# Fitting a nanobody to a CopG family regulator

A protein surface that mixes hydrocarbon with polar groups poses two problems at once: a binder must cover the greasy parts while replacing the water it strips from the rest. The site considered here, on a CopG family transcriptional regulator from Thioclava, spreads that mixture over helices, loops and a short strand.

Target, possibly one domain of the full protein: MSVTVTHKRDSVLMRRILEIGEDQIPAQIIAMRREKTLSKLMAEINASVLSDSTEERARAQAALDRLGFL

Starting nanobody: QVQLVESGGGLVQAGGSLRLSCAASGRTSNIYTMGWFRQAPGKEREFVAAIALYDGSTYYADSVKGRFTISRDNAKNTVYLQMNSLKPEDTAVYYCAAVELRRNGGGRLELDNYWGQGTQVTVSS

Co-folded model of the target and the binder:
């Protein structure tokens, strides 16, 4: 899978994951798989974990945490 | 705890190719993503390419898509950047980066970044 990384501002998909309650995360993941947007979310997160911006890295870290990585 | 060693930089004519290597050593089992950034004089460091080690997914900046390919050698914890059709604007110091992802004893997710020393790529016109 290859995804273009062009932009380090607000991500709608990332905000969605960060703004809902933790009890809603499993349902949101199912919805994103159905919408075929989960891979786009992961691409945005993966680009942000390598960002020079401390703020972008923190958002990506928070998103990974909420998604249950590890 | 992760060390990154880059190699493969140099001087090349426009249209030419180079292959960069980055070998990871130390505690590599928790590396989530490896990738490349570059910085030209007087410019901010910019993302070039990344590979997620858990599934092999790759990501590229628009400026290099179709010309650069990131890949990994599973046996050696090494990633490569194959750079084809090089242009003078690709001239930069190229840095390898790795992201380690771990949960600490309190269950909190921790993300640590590691950087290589950088390798110079110069593309002459």
């Amino acid at each position: 899978m290859s995804v273009t990384v062009t932009h380090k501002r607000d991500s709608v998909l990332m905000r969605r994951i960060l703004e809902i309650g933790e009890d809603q995360i499993p349902a949101q993941i199912i919805a994103m798989r159905r919408e075929k947007t989960l891979s786009k979310l992961m691409a945005e997160i993966n680009a942000s974990v390598l960002s020079d911006s401390t703020e972008e890295r923190a958002r990506a870290q928070a998103a990974l945490d909420r998604l249950g990585f590890l | 705890q992760v060390q990154l060693v880059e190699s493969g930089g140099g001087l090349v004519q426009a249209g030419g190719s180079l292959r960069l290597s980055c070998a990871a050593s130390g505690r590599t089992s928790n590396i989530y993503t490896m990738g490349w950034f570059r910085q030209a004089p007087g410019k901010e460091r910019e993302f070039v390419a990344a590979i997620a080690l858990y599934d092999g997914s790759t990501y590229y900046a628009d400026s290099v898509k179709g010309r650069f390919t990131i890949s990994r050698d599973n046996a050696k914890n090494t990633v490569y950047l194959q750079m084809n059709s090089l242009k003078p604007e690709d001239t930069a110091v190229y840095y390898c980066a790795a992201v380690e992802l771990r949960r600490n004893g309190g269950g909190r997710l921790e993300l640590d970044n590691y950087w290589g020393q950088g390798t110079q790529v110069t593309v002459s016109s």

All structures and changes in binding below come from computation, not experiment. Residues are numbered sequentially along each chain, without an antibody scheme. Each mutant carries substitutions in the nanobody and is compared with the working design, the best so far. Initially that is the starting sequence, which has no reliable placement on the target.

## Tyr32 to Asn and Leu109 to Phe

Computed binding goes down with this pair. CDR1 loses an aromatic ring and CDR3 gains one, but neither parent nor mutant docks convincingly, so contacts cannot explain the difference.

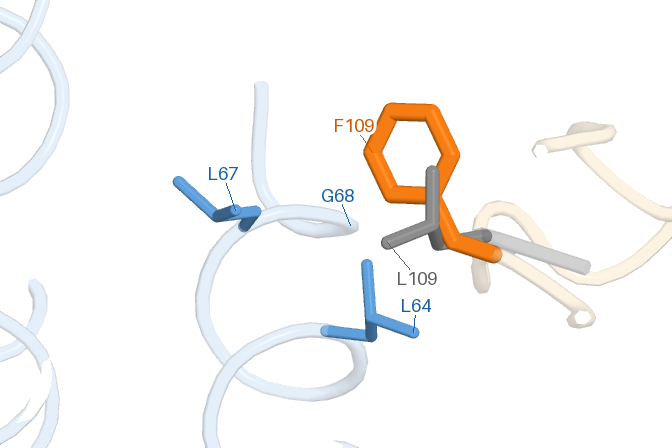
Leu109 to Phe near target Leu64, Leu67 and Gly68, with the old binder laid onto the new pose (old side chain gray, new orange, target residues blue). In every panel, a dashed line is a polar contact in that particular model; a bond that most other predictions lack is treated as absent in the text.

## Tyr32 to His and Arg103 to Ser

These substitutions lower computed binding. Histidine offers CDR1 a smaller ring, and serine removes a positive charge from CDR3. With the placement still uncertain, neither can be blamed.

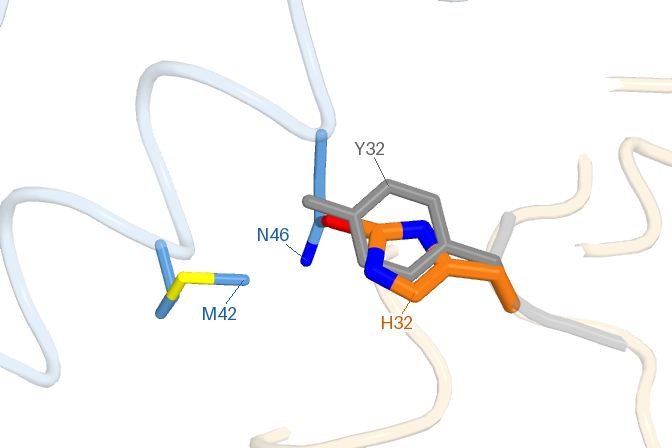
Tyr32 to His near target Met42 and Asn46, with the old binder laid onto the new pose.

## Ser57 to Asp and Arg103 to Thr

Again computed binding goes down. The changes in CDR2 and CDR3 both make the nanobody more negative, but there is no dependable interface to interpret. The starting sequence remains the working design.

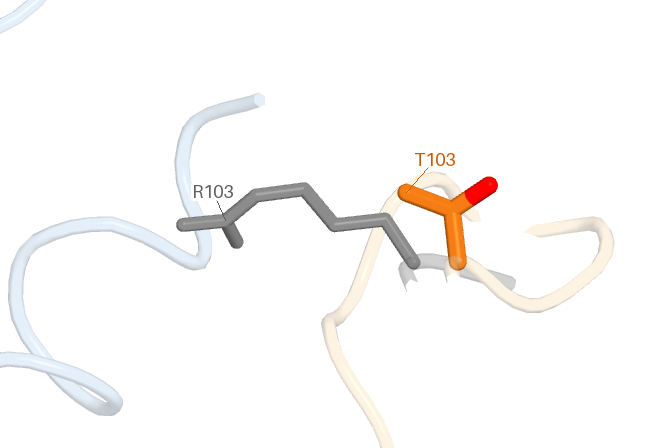
Arg103 to Thr, with the old binder laid onto the new pose and no target residue close enough to draw.

## Thr33 to Phe and Glu110 to Arg

Computed binding rises sharply, and this mutant becomes the working design. A well-defined complex appears, in which Phe33 of CDR1 rests against target Asn46, Val49 and Leu50. Its ring can cover the valine and leucine more fully than a small threonine could. Arg110 in CDR3 only grazes target Gln61. The phenylalanine is therefore the likelier contributor, although the pair does not separate their effects.

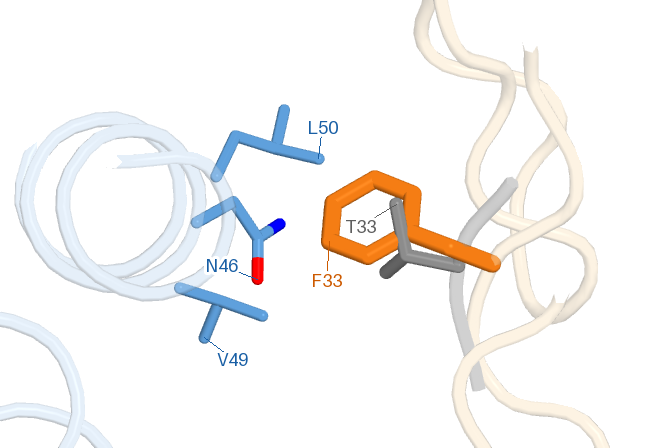
Thr33 to Phe beside target Asn46, Val49 and Leu50.

## Tyr59 to Asp and Val99 to Asp

With these two aspartates, computed binding falls steeply and the defined complex is lost. In the working design, Tyr59 of CDR2 lies against target Val3, Val5, Ala43, Asn46 and Leu50 and hydrogen-bonds to Asn46. Val99 of CDR3 brushes target Val49. Carboxylates are costly to bury among hydrocarbon side chains, so either substitution could be responsible.

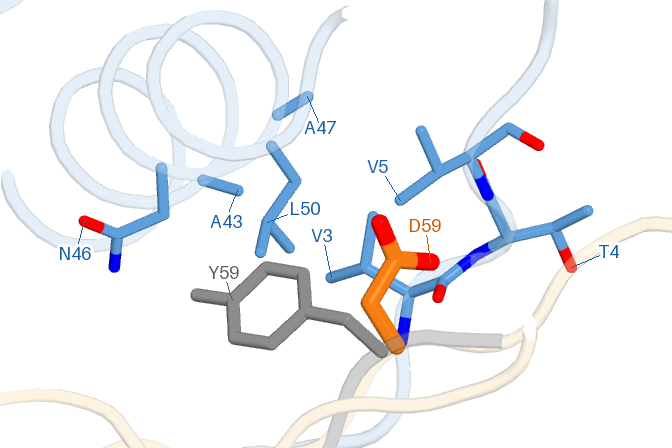
Tyr59 to Asp, laid onto the earlier pose, near target Val3, Val5, Ala43, Asn46 and Leu50.

## Tyr32 to Asp and Arg108 to Asn

Computed binding goes far down, leaving no trustworthy placement. The nanobody's Tyr32 hydrogen-bonds to target Asn46 and packs against it, Leu64 and Phe69, whereas Arg108 in CDR3 has no lasting contact. Loss of the tyrosine is the more plausible cause, though the two are not tested apart.

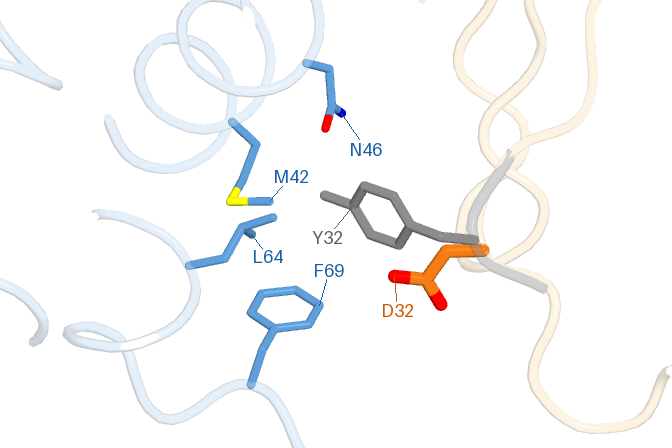
Tyr32 to Asp, laid onto the earlier pose, near target Met42, Asn46, Leu64 and Phe69.

## Leu109 to Val

Computed binding holds about level, and leucine stays. Both side chains touch target Leu64 and Asp65, and both residues form a backbone hydrogen bond with Gln61. The shorter valine loses target Leu70 but adds a backbone bond with Asp65, while nanobody Glu44 comes near the like-charged target Asp52. These differences may roughly cancel.

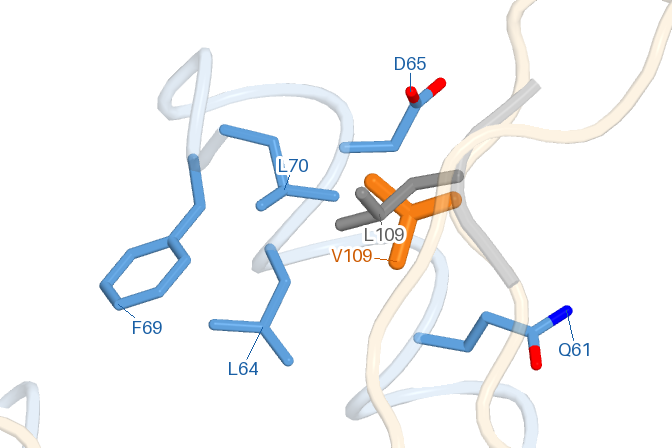
Leu109 to Val among target Gln61, Leu64, Asp65, Phe69 and Leu70.

## Asn113 to Arg

This substitution raises computed binding and joins the working design. Asn113 in CDR3 has no steady partner, but the longer arginine reaches target Asp52 and forms a salt bridge. It also lies against target Arg57. The new ion pair and packing apparently outweigh the repulsion between the two arginines.

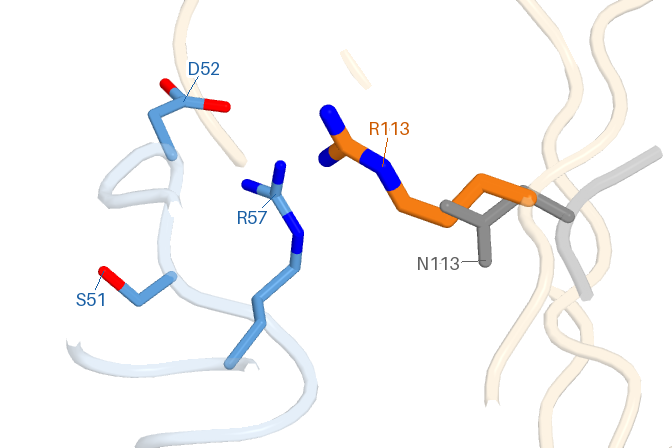
Asn113 to Arg near target Ser51, Asp52 and Arg57.

## Phe33 to Tyr

Computed binding drops heavily on adding this single hydroxyl, and the nanobody no longer docks reliably. Phe33 sits against target Asn46, Val49 and Leu50. A hydroxyl there may lack room, or be buried without a hydrogen-bonding partner. Phenylalanine is retained.

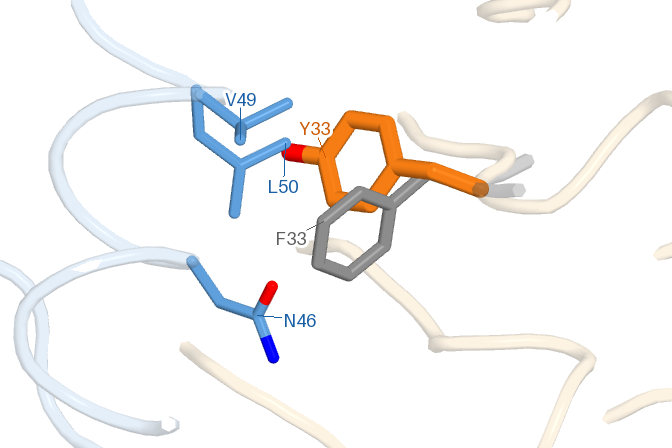
Phe33 to Tyr, laid onto the earlier pose, beside target Asn46, Val49 and Leu50.

## Arg110 to Ser

There is little change in computed binding, so the working design keeps arginine. Both residues merely skim target Gln61. The positive charge thus seems dispensable, which supports a role for Phe33 in the earlier gain, although removing Glu110 may also have helped.

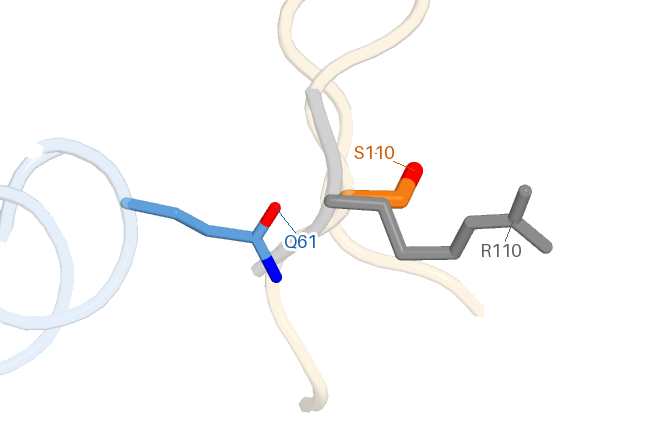
Arg110 to Ser beside target Gln61.

## Ala52 to Asn and Arg102 to Tyr

Computed binding goes up, and both substitutions are carried forward. Their own contacts explain little: Asn52 in CDR2 gains a light touch on target Asn46, and Tyr102 in CDR3 grazes target Leu70 as arginine did.

Elsewhere, nanobody Phe37 gains packing on target Asp52, and Leu109 on Gln61 and Phe69. Nanobody Tyr32 and Leu101 lose target Val49 and Leu64 respectively, and Tyr54 loses its hydrogen bond to Asn46. The benefit may come from this resettling and cannot be assigned to either substitution.

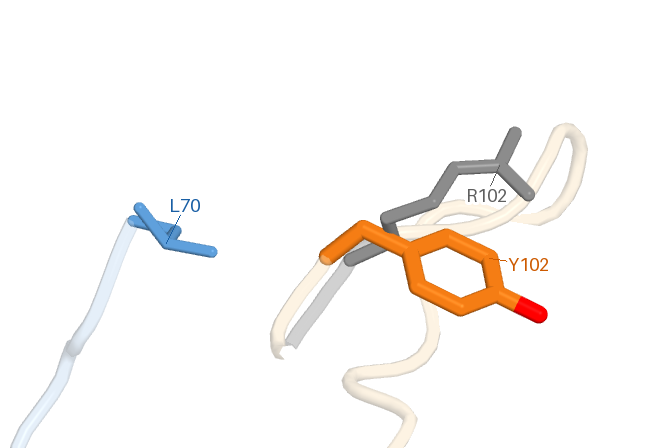
Arg102 to Tyr beside target Leu70.

## Tyr59 to Lys

Lysine sends computed binding down. It barely reaches target Leu50, giving up the tyrosine's packing on Val3, Val5 and Asn46 and its hydrogen bond. Nanobody Phe47 also loses target Val5, and Ser57 and Thr58 let go of Met1. New contacts with target Phe69 do not make up the difference. The ring probably helps hold the target's N-terminal strand alongside the helix.

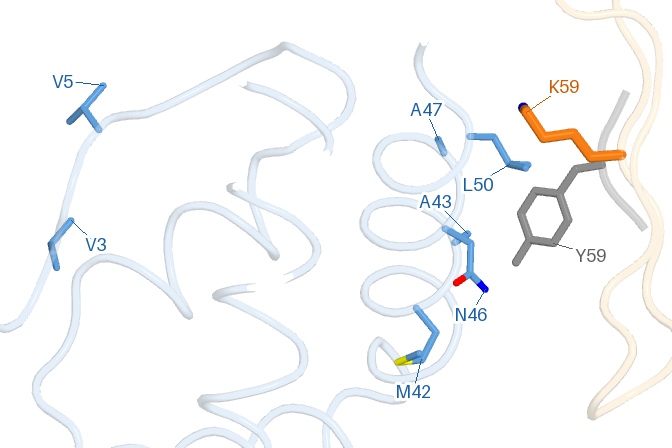
Tyr59 to Lys near target Val3, Val5, Ala43, Asn46 and Leu50.

## Ser57 to Leu and Arg103 to Met

A large fall in computed binding follows. Nanobody Leu57 touches target Met1 just as serine does. Arg103, however, forms a salt bridge with target Asp65, hydrogen-bonds to the backbone of Phe69 and Leu70, and packs on Leu70. Methionine keeps none of this, and Leu109 loses its packing on target Gln61. The missing guanidinium group is the likely cause, though it is not isolated.

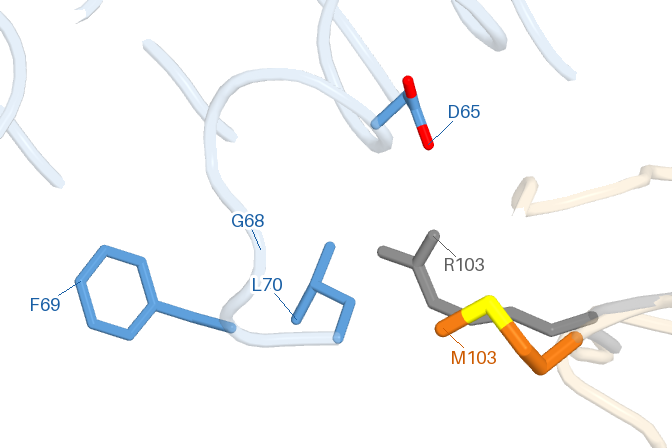
Arg103 to Met near target Asp65, Gly68, Phe69 and Leu70.

## Tyr59 to Phe and Arg113 to Lys

Computed binding goes down markedly. Phe59 cannot make the tyrosine's hydrogen bond to target Asn46, and of its packing partners keeps only Leu50. Lys113 preserves arginine's hydrogen bond to the backbone of target Ser51, but loses the Asp52 salt bridge while remaining close to the positive Arg57. Each seemingly conservative substitution removes a specific polar interaction, and their shares of the loss are unknown.

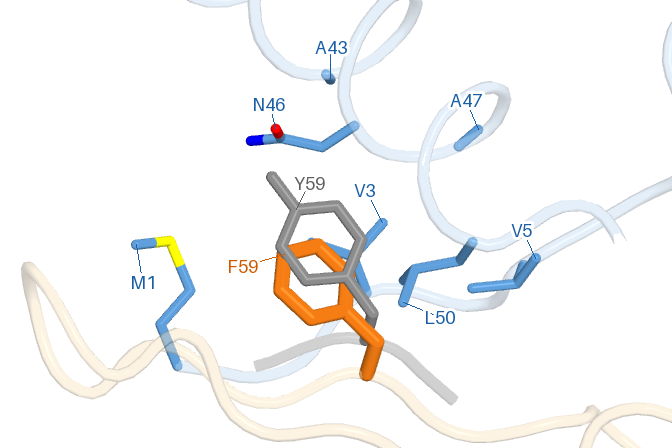
Tyr59 to Phe near target Val3, Val5, Ala43, Asn46 and Leu50.

## Asn52 to His

Histidine brings computed binding down steeply. Locally it looks attractive, packing on target Met42 and Asn46 and hydrogen-bonding to Asn46, which asparagine only brushes. But the nanobody shifts: its Tyr32 stops packing on Asn46, and framework Phe37 and Arg45 lose their packing and salt bridge, respectively, with target Asp52. The bulkier ring appears to win its contacts at the expense of the wider fit.

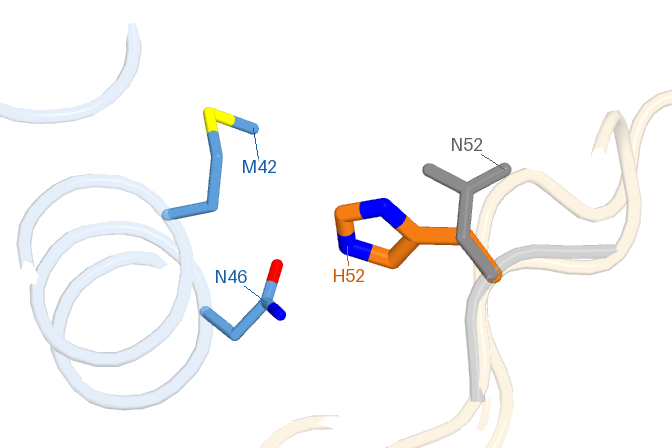
Asn52 to His near target Met42 and Asn46, with the old binder laid onto the new pose.

## Leu109 to Val, in the updated design

Computed binding is essentially unchanged, and leucine is kept. Valine still touches target Leu64 and Asp65, but loses Phe69 and both the packing and backbone bond with Gln61. Nanobody Tyr32, Tyr54 and Leu101 pick up contact with Phe69, perhaps compensating.

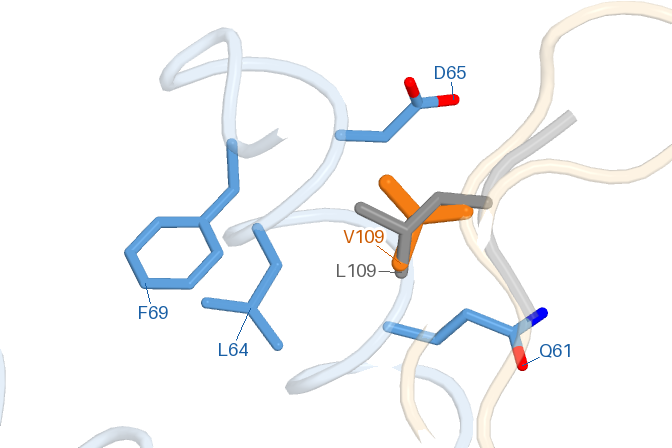
Leu109 to Val among target Gln61, Leu64, Asp65 and Phe69.

## The resulting design

The best design carries Phe33, Asn52, Tyr102, Arg110 and Arg113. Its computed binding is far above that of the start, and its interface is confidently predicted.

Final nanobody: QVQLVESGGGLVQAGGSLRLSCAASGRTSNIYFMGWFRQAPGKEREFVAAINLYDGSTYYADSVKGRFTISRDNAKNTVYLQMNSLKPEDTAVYYCAAVELYRNGGGRLRLDRYWGQGTQVTVSS

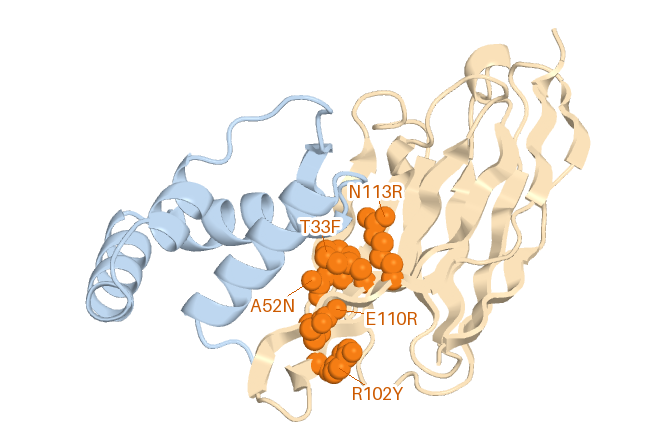
The final complex, with the target pale blue, the binder pale orange and side chains that differ from the start as orange spheres.

## What this target asks of a binder

The predictions favor an aromatic center over target Asn46, Val49 and Leu50. Nanobody position 33 calls for phenylalanine, while tyrosines at 32 and 59 combine packing with hydrogen bonds to Asn46. Beside them, nanobody Thr58, Tyr60 and Asp62 pair backbone to backbone with target Met1, Val3 and Val5.

Around this center, the models favor arginines: nanobody Arg103 for target Asp65 and the C-terminal backbone, and Arg113, along with framework Arg45, for target Asp52. Nanobody Leu109 and Leu111 cover the helix around target Gln61 and Leu64. Position 109 also accepts valine, and 110 accepts serine.

The predictions argue against a hydroxyl on the ring at nanobody position 33, lysine at 59 and histidine at 52. With less certainty, because the substitutions came in pairs, they also disfavor aspartate at 32, 59 or 99, phenylalanine at 59, and replacing the arginines at 103 and 113.